The binder covered a helical face of a CZB domain-containing protein from an unclassified Persephonella. This surface had a largely nonpolar middle, with polar and charged side chains around it.

Target sequence: MKKINELAEDIDIYISQHAIYINRLEKAIEGKLEFKPTDCHSCAFGKAIDLIKDECMENLPENLKTLFKEIYDLHCEFHNISKNILESKEKEKQLEKIKDISTKLFQKLLQFKNTAKKEPTTI

Starting design, a 77-residue minibinder: NKELEELVEQMSRKVARAREEVEKNGSPEERRKIRKEFLSEVTDFLDDFIKKGKQKDFRKVYDAFRKLLAQIEEDFQ

Computed backbone of the complex, before any changes:
Amino acid sequence: MKKINELAEDIDIYISQHAIYINRLEKAIEGKLEFKPTDCHSCAFGKAIDLIKDECMENLPENLKTLFKEIYDLHCEFHNISKNILESKEKEKQLEKIKDISTKLFQKLLQFKNTAKKEPTTI
Amino acid sequence: NKELEELVEQMSRKVARAREEVEKNGSPEERRKIRKEFLSEVTDFLDDFIKKGKQKDFRKVYDAFRKLLAQIEEDFQ
């Protein structure tokens, strides 16, 4: 279960990377920055959680499994919205949506970090 | 909102301390460690702020954090 502990150790980095992603996306919408949105499998966090999904998820304690699934889906929704926003006719609406999703992802990542610290697993 | 302003002020002080330590410790490896520890300190502070119920609109907390990182990103390249 080294992958779960490694994820928890890097949670703060992943939180900051997705916050910065939104900041760059905002600048791109304003024409102030060239920014190419990425898919949810190509960023560092995406690669880490894909590996956990493929190798570890079914063996997680049920509370962490549920939380992980929520994080996984929110993260992919975040990237899916970002891929379409620069060409959208509703950029402001889509920007609000991705900020709301990222807020939920932030909360779930903090919850995951706390749960992993409190009850370390060897799975 | 006074509690949100206090949050931003405390985060800014944590950033100022990190900048100061990065300037004192010149190696790239030490700078990466200082930044990682500071991100952990900030996110732990934000988690505690939320748990204490000082701001129930988590979007406002996250937006404050994101705006702080925007200021730092240009300075810490």

The binder's second and third helices lay across the target's Ile13, Ile15, Ala19, Ile20 and Phe106. All structures and binding outcomes here were predicted from models of the complex, not measured.

## Step 1: T43H, R59Q, E73L

The binder's Thr43 hydrogen-bonded to target Asp12, while its Arg59 formed salt bridges with target Glu96 and Asp100, and its Glu73 with target Arg24. With all three replaced, the design was predicted to bind much worse. No reliable placement emerged, so there were no new contacts to interpret. Losing the charge pairs may have contributed.

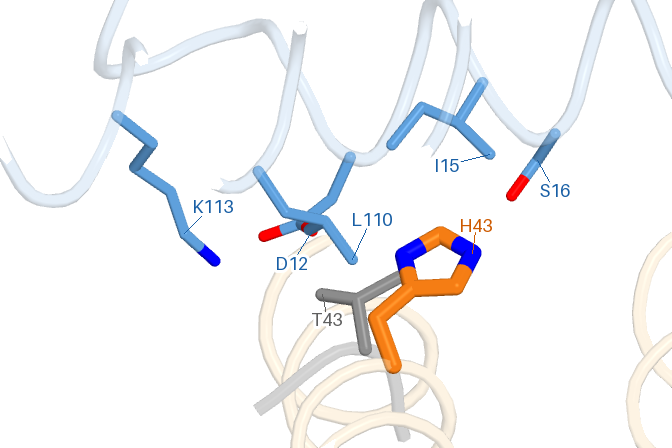
T43H near target Asp12 and Lys113, with the old side chain gray, the new one orange and target residues blue. Here and below, any dashes link polar atoms that lie close in one sampled model; the text counts only contacts that most of the models share.

## Step 2: F65N, R66S

On the binder's third helix, Phe65 rested against target Ile15 and Ala19. Neighboring Arg66 lay along target Ala19 and Ile22, hydrogen-bonded to Asn23 and paired with Glu26. The predicted effect was strongly negative, and the modeled arrangement was uncertain. Small polar side chains probably could neither cover this nonpolar patch nor reach the acid beyond it.

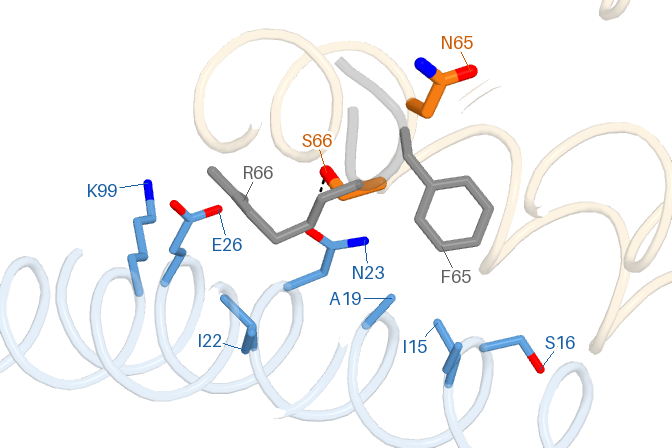
F65N and R66S with target Ile15, Ala19, Ile22, Asn23 and Glu26.

## Step 3: F65L, E73Y

These changes replaced the binder's ring beside target Ile15 and its acid opposite target Arg24. They were predicted to weaken binding. Tyr73 met target Ser16, Gln17 and Ile20, but Leu65 made no lasting contact, and salt bridges to target Asp10 and Lys113 disappeared. Leucine may have been too short to stand in for phenylalanine.

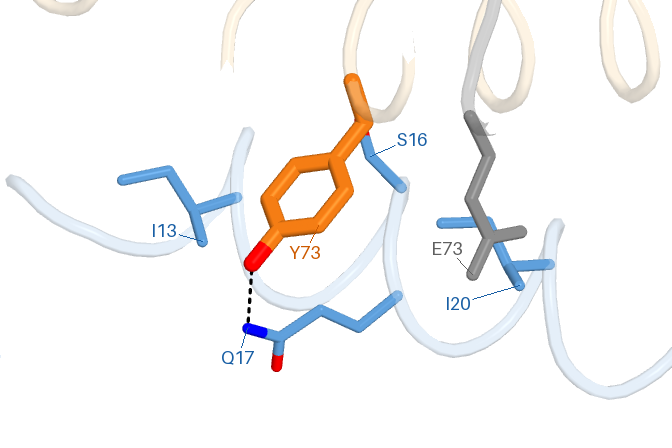
E73Y with target Ile13, Ser16, Gln17 and Ile20, the old binder overlaid on the new pose.

## Step 4: F58E, R66K

The binder's Phe58 touched target Thr103 and Gln107, and its Arg66 reached target Asn23 and Glu26. Changing both was predicted to be harmful. The binder shifted, Glu58 only grazed target Gln107, and Lys66 turned toward target Ser102, Thr103 and Phe106. Lysine kept the charge, but perhaps arginine's broad hydrogen-bonding tip mattered too.

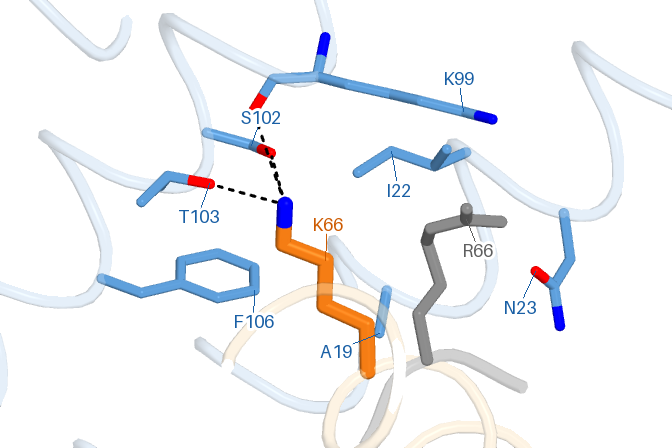
R66K with target Asn23, Lys99, Ser102, Thr103 and Phe106.

## Step 5: K36R, R59E

The binder's Lys36 paired with target Asp10 and touched Ile13, while its Arg59 engaged target Glu96 and Asp100. This variant was predicted to bind far worse. Arg36 kept the Asp10 salt bridge, but Glu59 put a negative charge near target Asp100. Trading attraction for repulsion was the likelier cause.

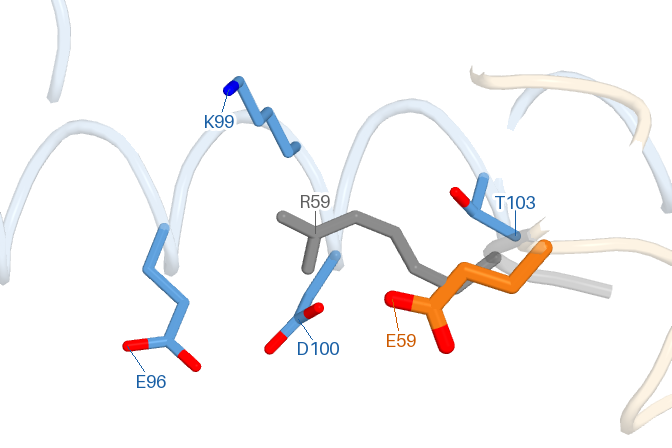
R59E with target Glu96, Lys99, Asp100 and Thr103.

## Step 6: D47R, R59H, Y62F

Binder Asp47 touched target Leu110 and hydrogen-bonded to Asn114, and binder Arg59 held its salt bridges. Binder Tyr62 sat among target Ala19, Thr103 and Phe106, hydrogen-bonding to Ser102. The changes were predicted to weaken binding greatly. Arg47 scarcely reached the target, His59 touched only Thr103, and Phe62 kept Ala19 and Phe106 but lacked the hydroxyl for Ser102. Any of these polar losses could have mattered.

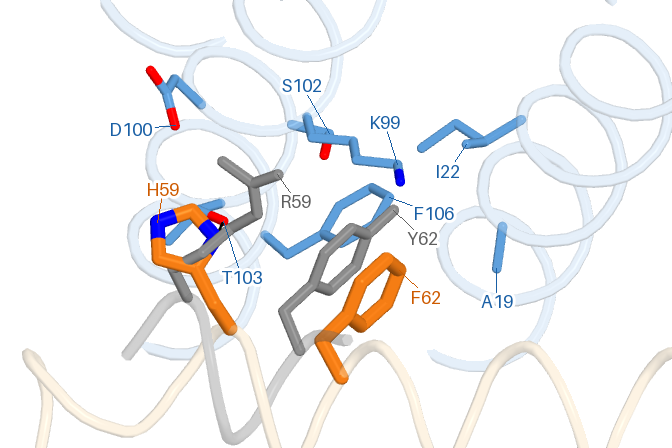
Y62F and R59H with target Ala19, Asp100, Ser102, Thr103 and Phe106.

## Step 7: V15A, E20A, K36R

Val15 and Glu20, on the binder's first helix, had no regular contact with the target, whereas Lys36 met target Asp10 and Ile13. The combination was predicted to bind better and became the working design. Arg36 kept both partners and added a hydrogen bond to the backbone of target Glu9. That bond may have helped, as may the alanines, which favor helices although they stayed clear of the target.

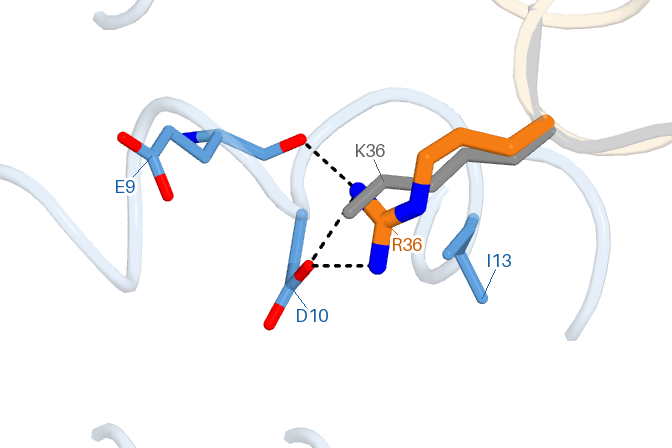
K36R with target Glu9, Asp10 and Ile13.

## Step 8: R36P, D44N, F58Y

In the new working design, Arg36 paired with target Asp10, Asp44 paired with target Lys113, and Phe58 touched target Gln107. Here the predicted effect was negative. Pro36 retained only target Ile13, and Asn44 reduced its salt bridge to a hydrogen bond. Those losses, and proline's tendency to disrupt helices, plausibly outweighed Tyr58's added contact with target Phe106.

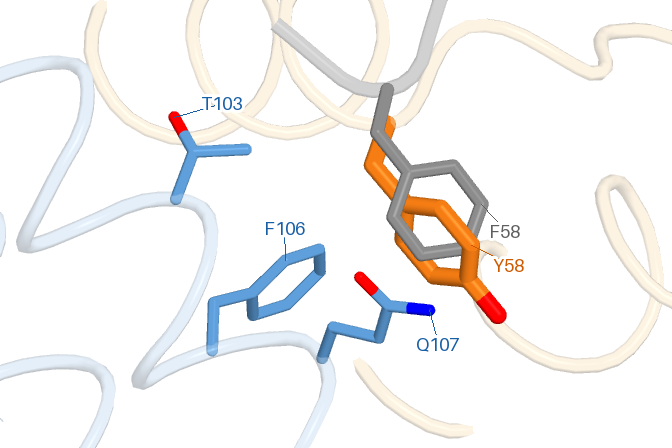
F58Y with target Thr103, Phe106 and Gln107.

## Step 9: F58A, R66H, E73Y

The outgoing binder residues were Phe58 beside target Gln107, Arg66 reaching target Asn23 and Glu26, and Glu73 opposite target Arg24. The resulting design was predicted to bind worse. The binder moved, and Ala58 hardly met the target. His66 stayed near target Ala19, Ile22 and Asn23 but lost Glu26. Tyr73 spread from target Ile13 to Ile20, apparently without making up for the shorter side chains.

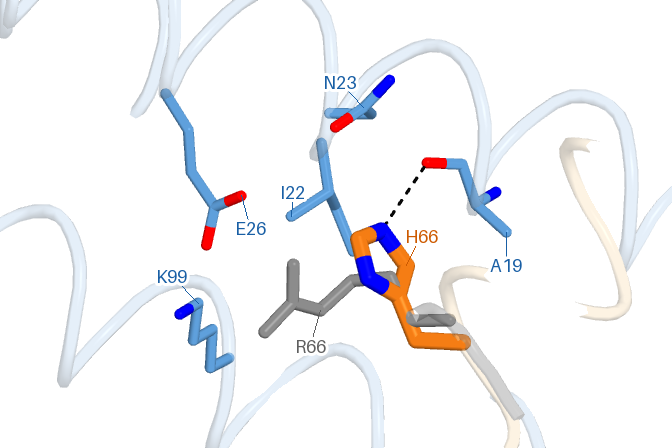
R66H with target Ala19, Ile22, Asn23 and Glu26.

## Step 10: R35Y, E73Y

Arg35, on the binder's second helix, had no persistent partner, and Glu73 still paired with target Arg24. The two tyrosines were predicted to strengthen binding and were carried forward into the working design. Tyr35 lay against target Ile13 and hydrogen-bonded to Ser16, while Tyr73 covered target Ile20. Burying these isoleucines probably repaid the lost salt bridge, though neither change was tested alone. Tyr73's earlier setbacks may therefore have come from the changes accompanying it.

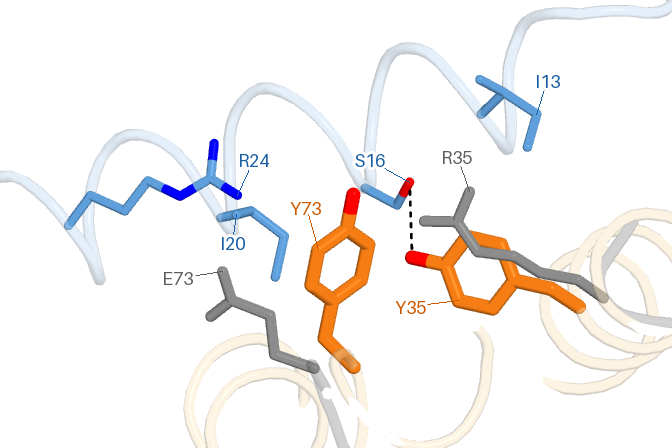
R35Y and E73Y with target Ile13, Ser16, Ile20 and Arg24.

## Step 11: K60A, Y62R

Binder Lys60 made no steady contact, while Tyr62 spanned target Ala19, Ser102, Thr103 and Phe106. Replacing them was predicted to be very harmful. Ala60 also stayed off the target. Arg62 touched target Phe106 and hydrogen-bonded to Ser102, Thr103 and the Lys99 backbone, but left Ala19. Extra hydrogen bonds seemed a poor substitute for a ring in this partly nonpolar site.

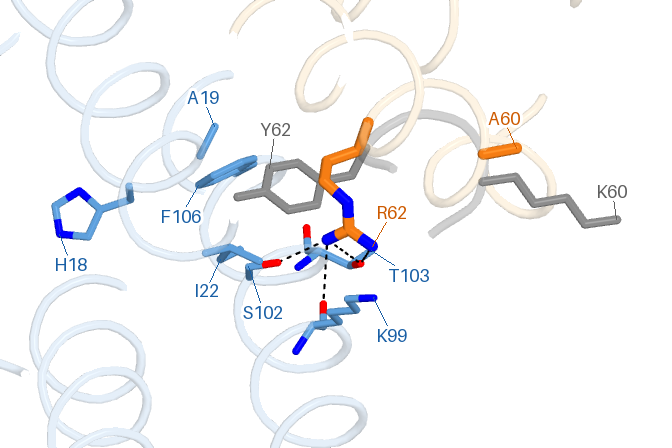
Y62R and K60A, shown with target Ala19, Lys99, Ser102, Thr103 and Phe106.

## Step 12: N25T, R66F

Asn25 sat in a binder loop without a target partner, and Arg66 linked target Ala19, Ile22, Asn23 and Glu26. The pair was predicted to weaken binding sharply. Thr25 remained out of contact. Phe66 leaned toward target Ile22, Ser102 and Phe106, giving up Asn23 and Glu26, while binder Leu46 lost Phe106 and Tyr62 lost Ala19. The ring probably both removed polar bonds and crowded its neighbors.

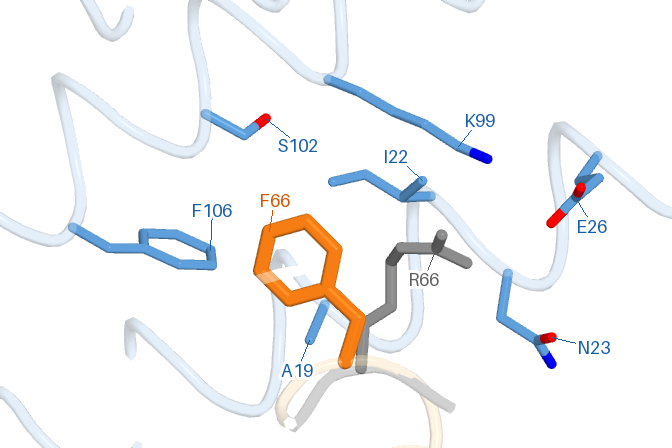
R66F with target Ile22, Asn23, Glu26, Ser102 and Phe106.

## Step 13: T43I, R66F, L69I

Binder Thr43 now hydrogen-bonded to target Asp12 and Lys113, Arg66 held target Asn23 and Glu26, and Leu69 touched target Ser16. The design was predicted to bind worse. Ile43 met target Asp12 and Ile15, Ile69 met Ala19, and Phe66 again turned toward Phe106. The added nonpolar contact apparently did not offset the missing polar bonds.

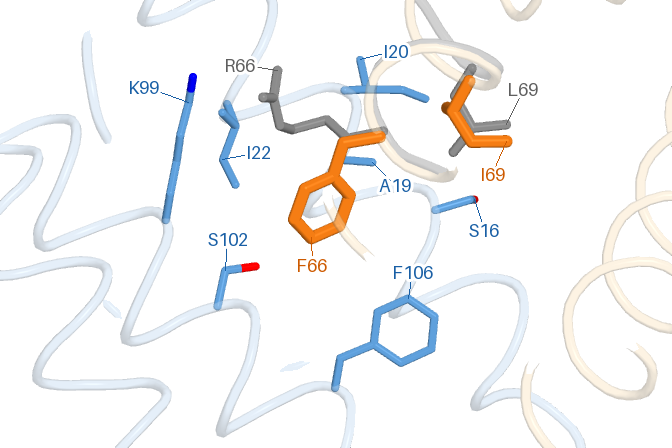
R66F and L69I with target Ser16, Ala19, Ile22, Ser102 and Phe106.

## Step 14: L39R, Y73V

The binder's Leu39 nestled against target Asp12, Ile13 and Ser16, and its Tyr73 covered target Ile20. The predicted effect was large and negative. Arg39 gained a salt bridge to target Asp12, but Val73 fell out of contact, and binder positions 35, 36 and 39 all lost target Ile13. Uncovering both isoleucines likely cost more than the new charge pair returned.

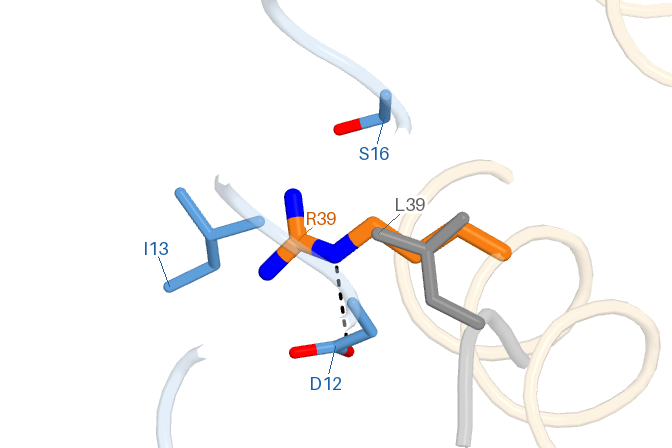
L39R with target Asp12, Ile13 and Ser16.

## Step 15: Y35S, A70R

Binder Tyr35 engaged target Ile13 and Ser16, whereas Ala70 just brushed target Asn23. These changes were predicted to be strongly harmful. Arg70 reached target Asn23 and paired with Glu26, but Ser35 lost touch with the target. This suggested that Tyr35 was worth more than another bridge to an acid that Arg66 already served.

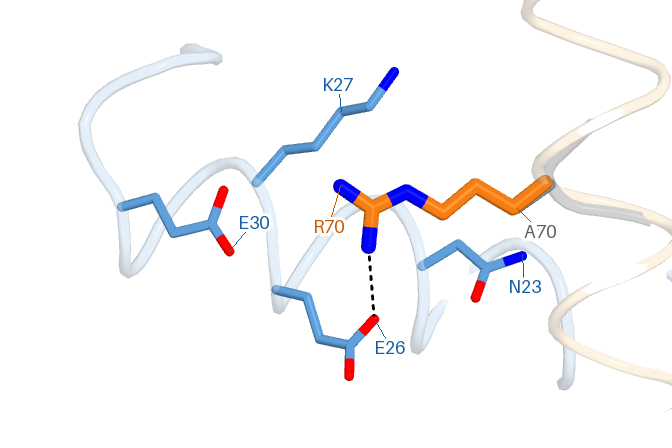
A70R with target Asn23, Glu26, Lys27 and Glu30.

## Step 16: Y62R, R66F, L69I

Along the binder's third helix, Tyr62 lay between target Ala19 and Phe106, Arg66 reached target Glu26, and Leu69 touched target Ser16. The variant was predicted to bind much worse. The binder shifted, with Arg62 swinging to target Glu96 and Asp100, Phe66 settling by Ser102 and Phe106, and Ile69 meeting Ile15, Ser16 and Ala19. Ring and charge did not appear interchangeable between these positions.

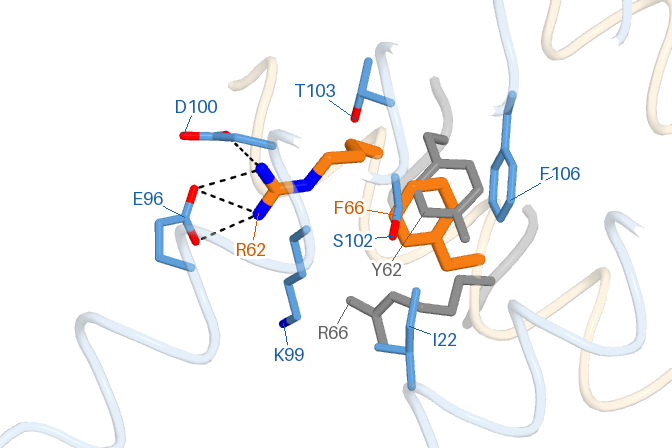
Y62R and R66F with target Glu96, Lys99, Asp100, Ser102 and Phe106.

## Step 17: F58L, F65L, R66F

Binder Phe58 touched target Gln107, Phe65 touched target Ile15, and Arg66 bonded to target Asn23 and Glu26. Together, the replacements were predicted to weaken binding substantially. Leu58 moved to target Thr103, Leu65 again lacked a partner, and Phe66 met only target Ala19 and Phe106. Shorter reach and lost polar bonds probably both contributed.

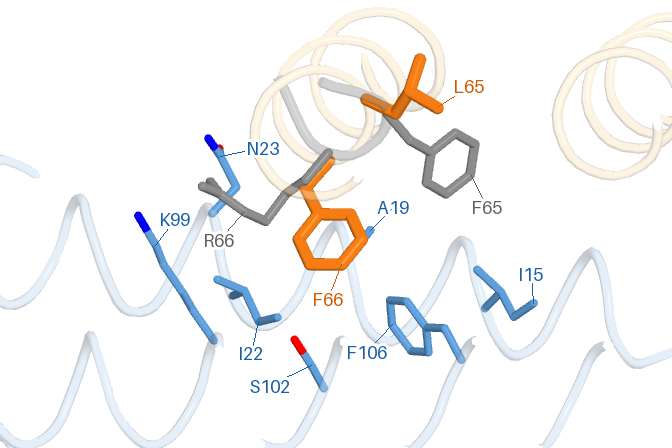
F65L and R66F with target Ile15, Ala19, Asn23 and Phe106.

## What the target wants from a binder

The best design was the one from step 10, carrying V15A, E20A, R35Y, K36R and E73Y. It was predicted to bind far better than the starting design, with a confidently modeled interface.

Final design: NKELEELVEQMSRKAARARAEVEKNGSPEERRKIYREFLSEVTDFLDDFIKKGKQKDFRKVYDAFRKLLAQIYEDFQ

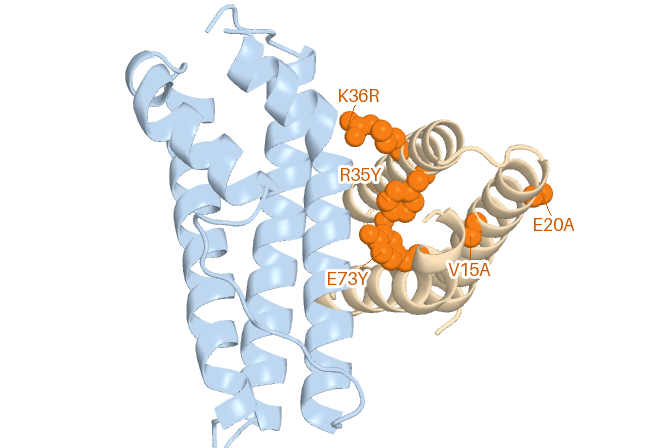
The final complex, with the target pale blue, the binder pale orange and side chains that differ from the start as orange spheres.

The predictions favored large side chains over the target's nonpolar middle: binder Tyr35 and Leu39 on target Ile13, Phe65 on Ile15, Tyr73 on Ile20, and Leu46 on Phe106. Binder Tyr62 suited the site between target Ala19 and Phe106, its hydroxyl reaching Ser102, with Phe58 nearby against target Gln107.

Around that middle, they favored matched charges and hydrogen bonds. Binder Arg36 faced target Asp10, Arg59 faced Glu96 and Asp100, and Arg66 faced Asn23 and Glu26. Binder Thr43, Asp44 and Asp47 served target Asp12, Lys113 and Asn114.

Because changes always came in groups, these preferences remained inferences. The predictions argued most consistently against replacing binder Arg59, Arg66 or the rings at 58, 62 and 65. They also disfavored shrinking the tyrosines at 35 and 73, putting proline in the second helix, placing an acid near target Asp100, and giving up nonpolar coverage to gain a salt bridge.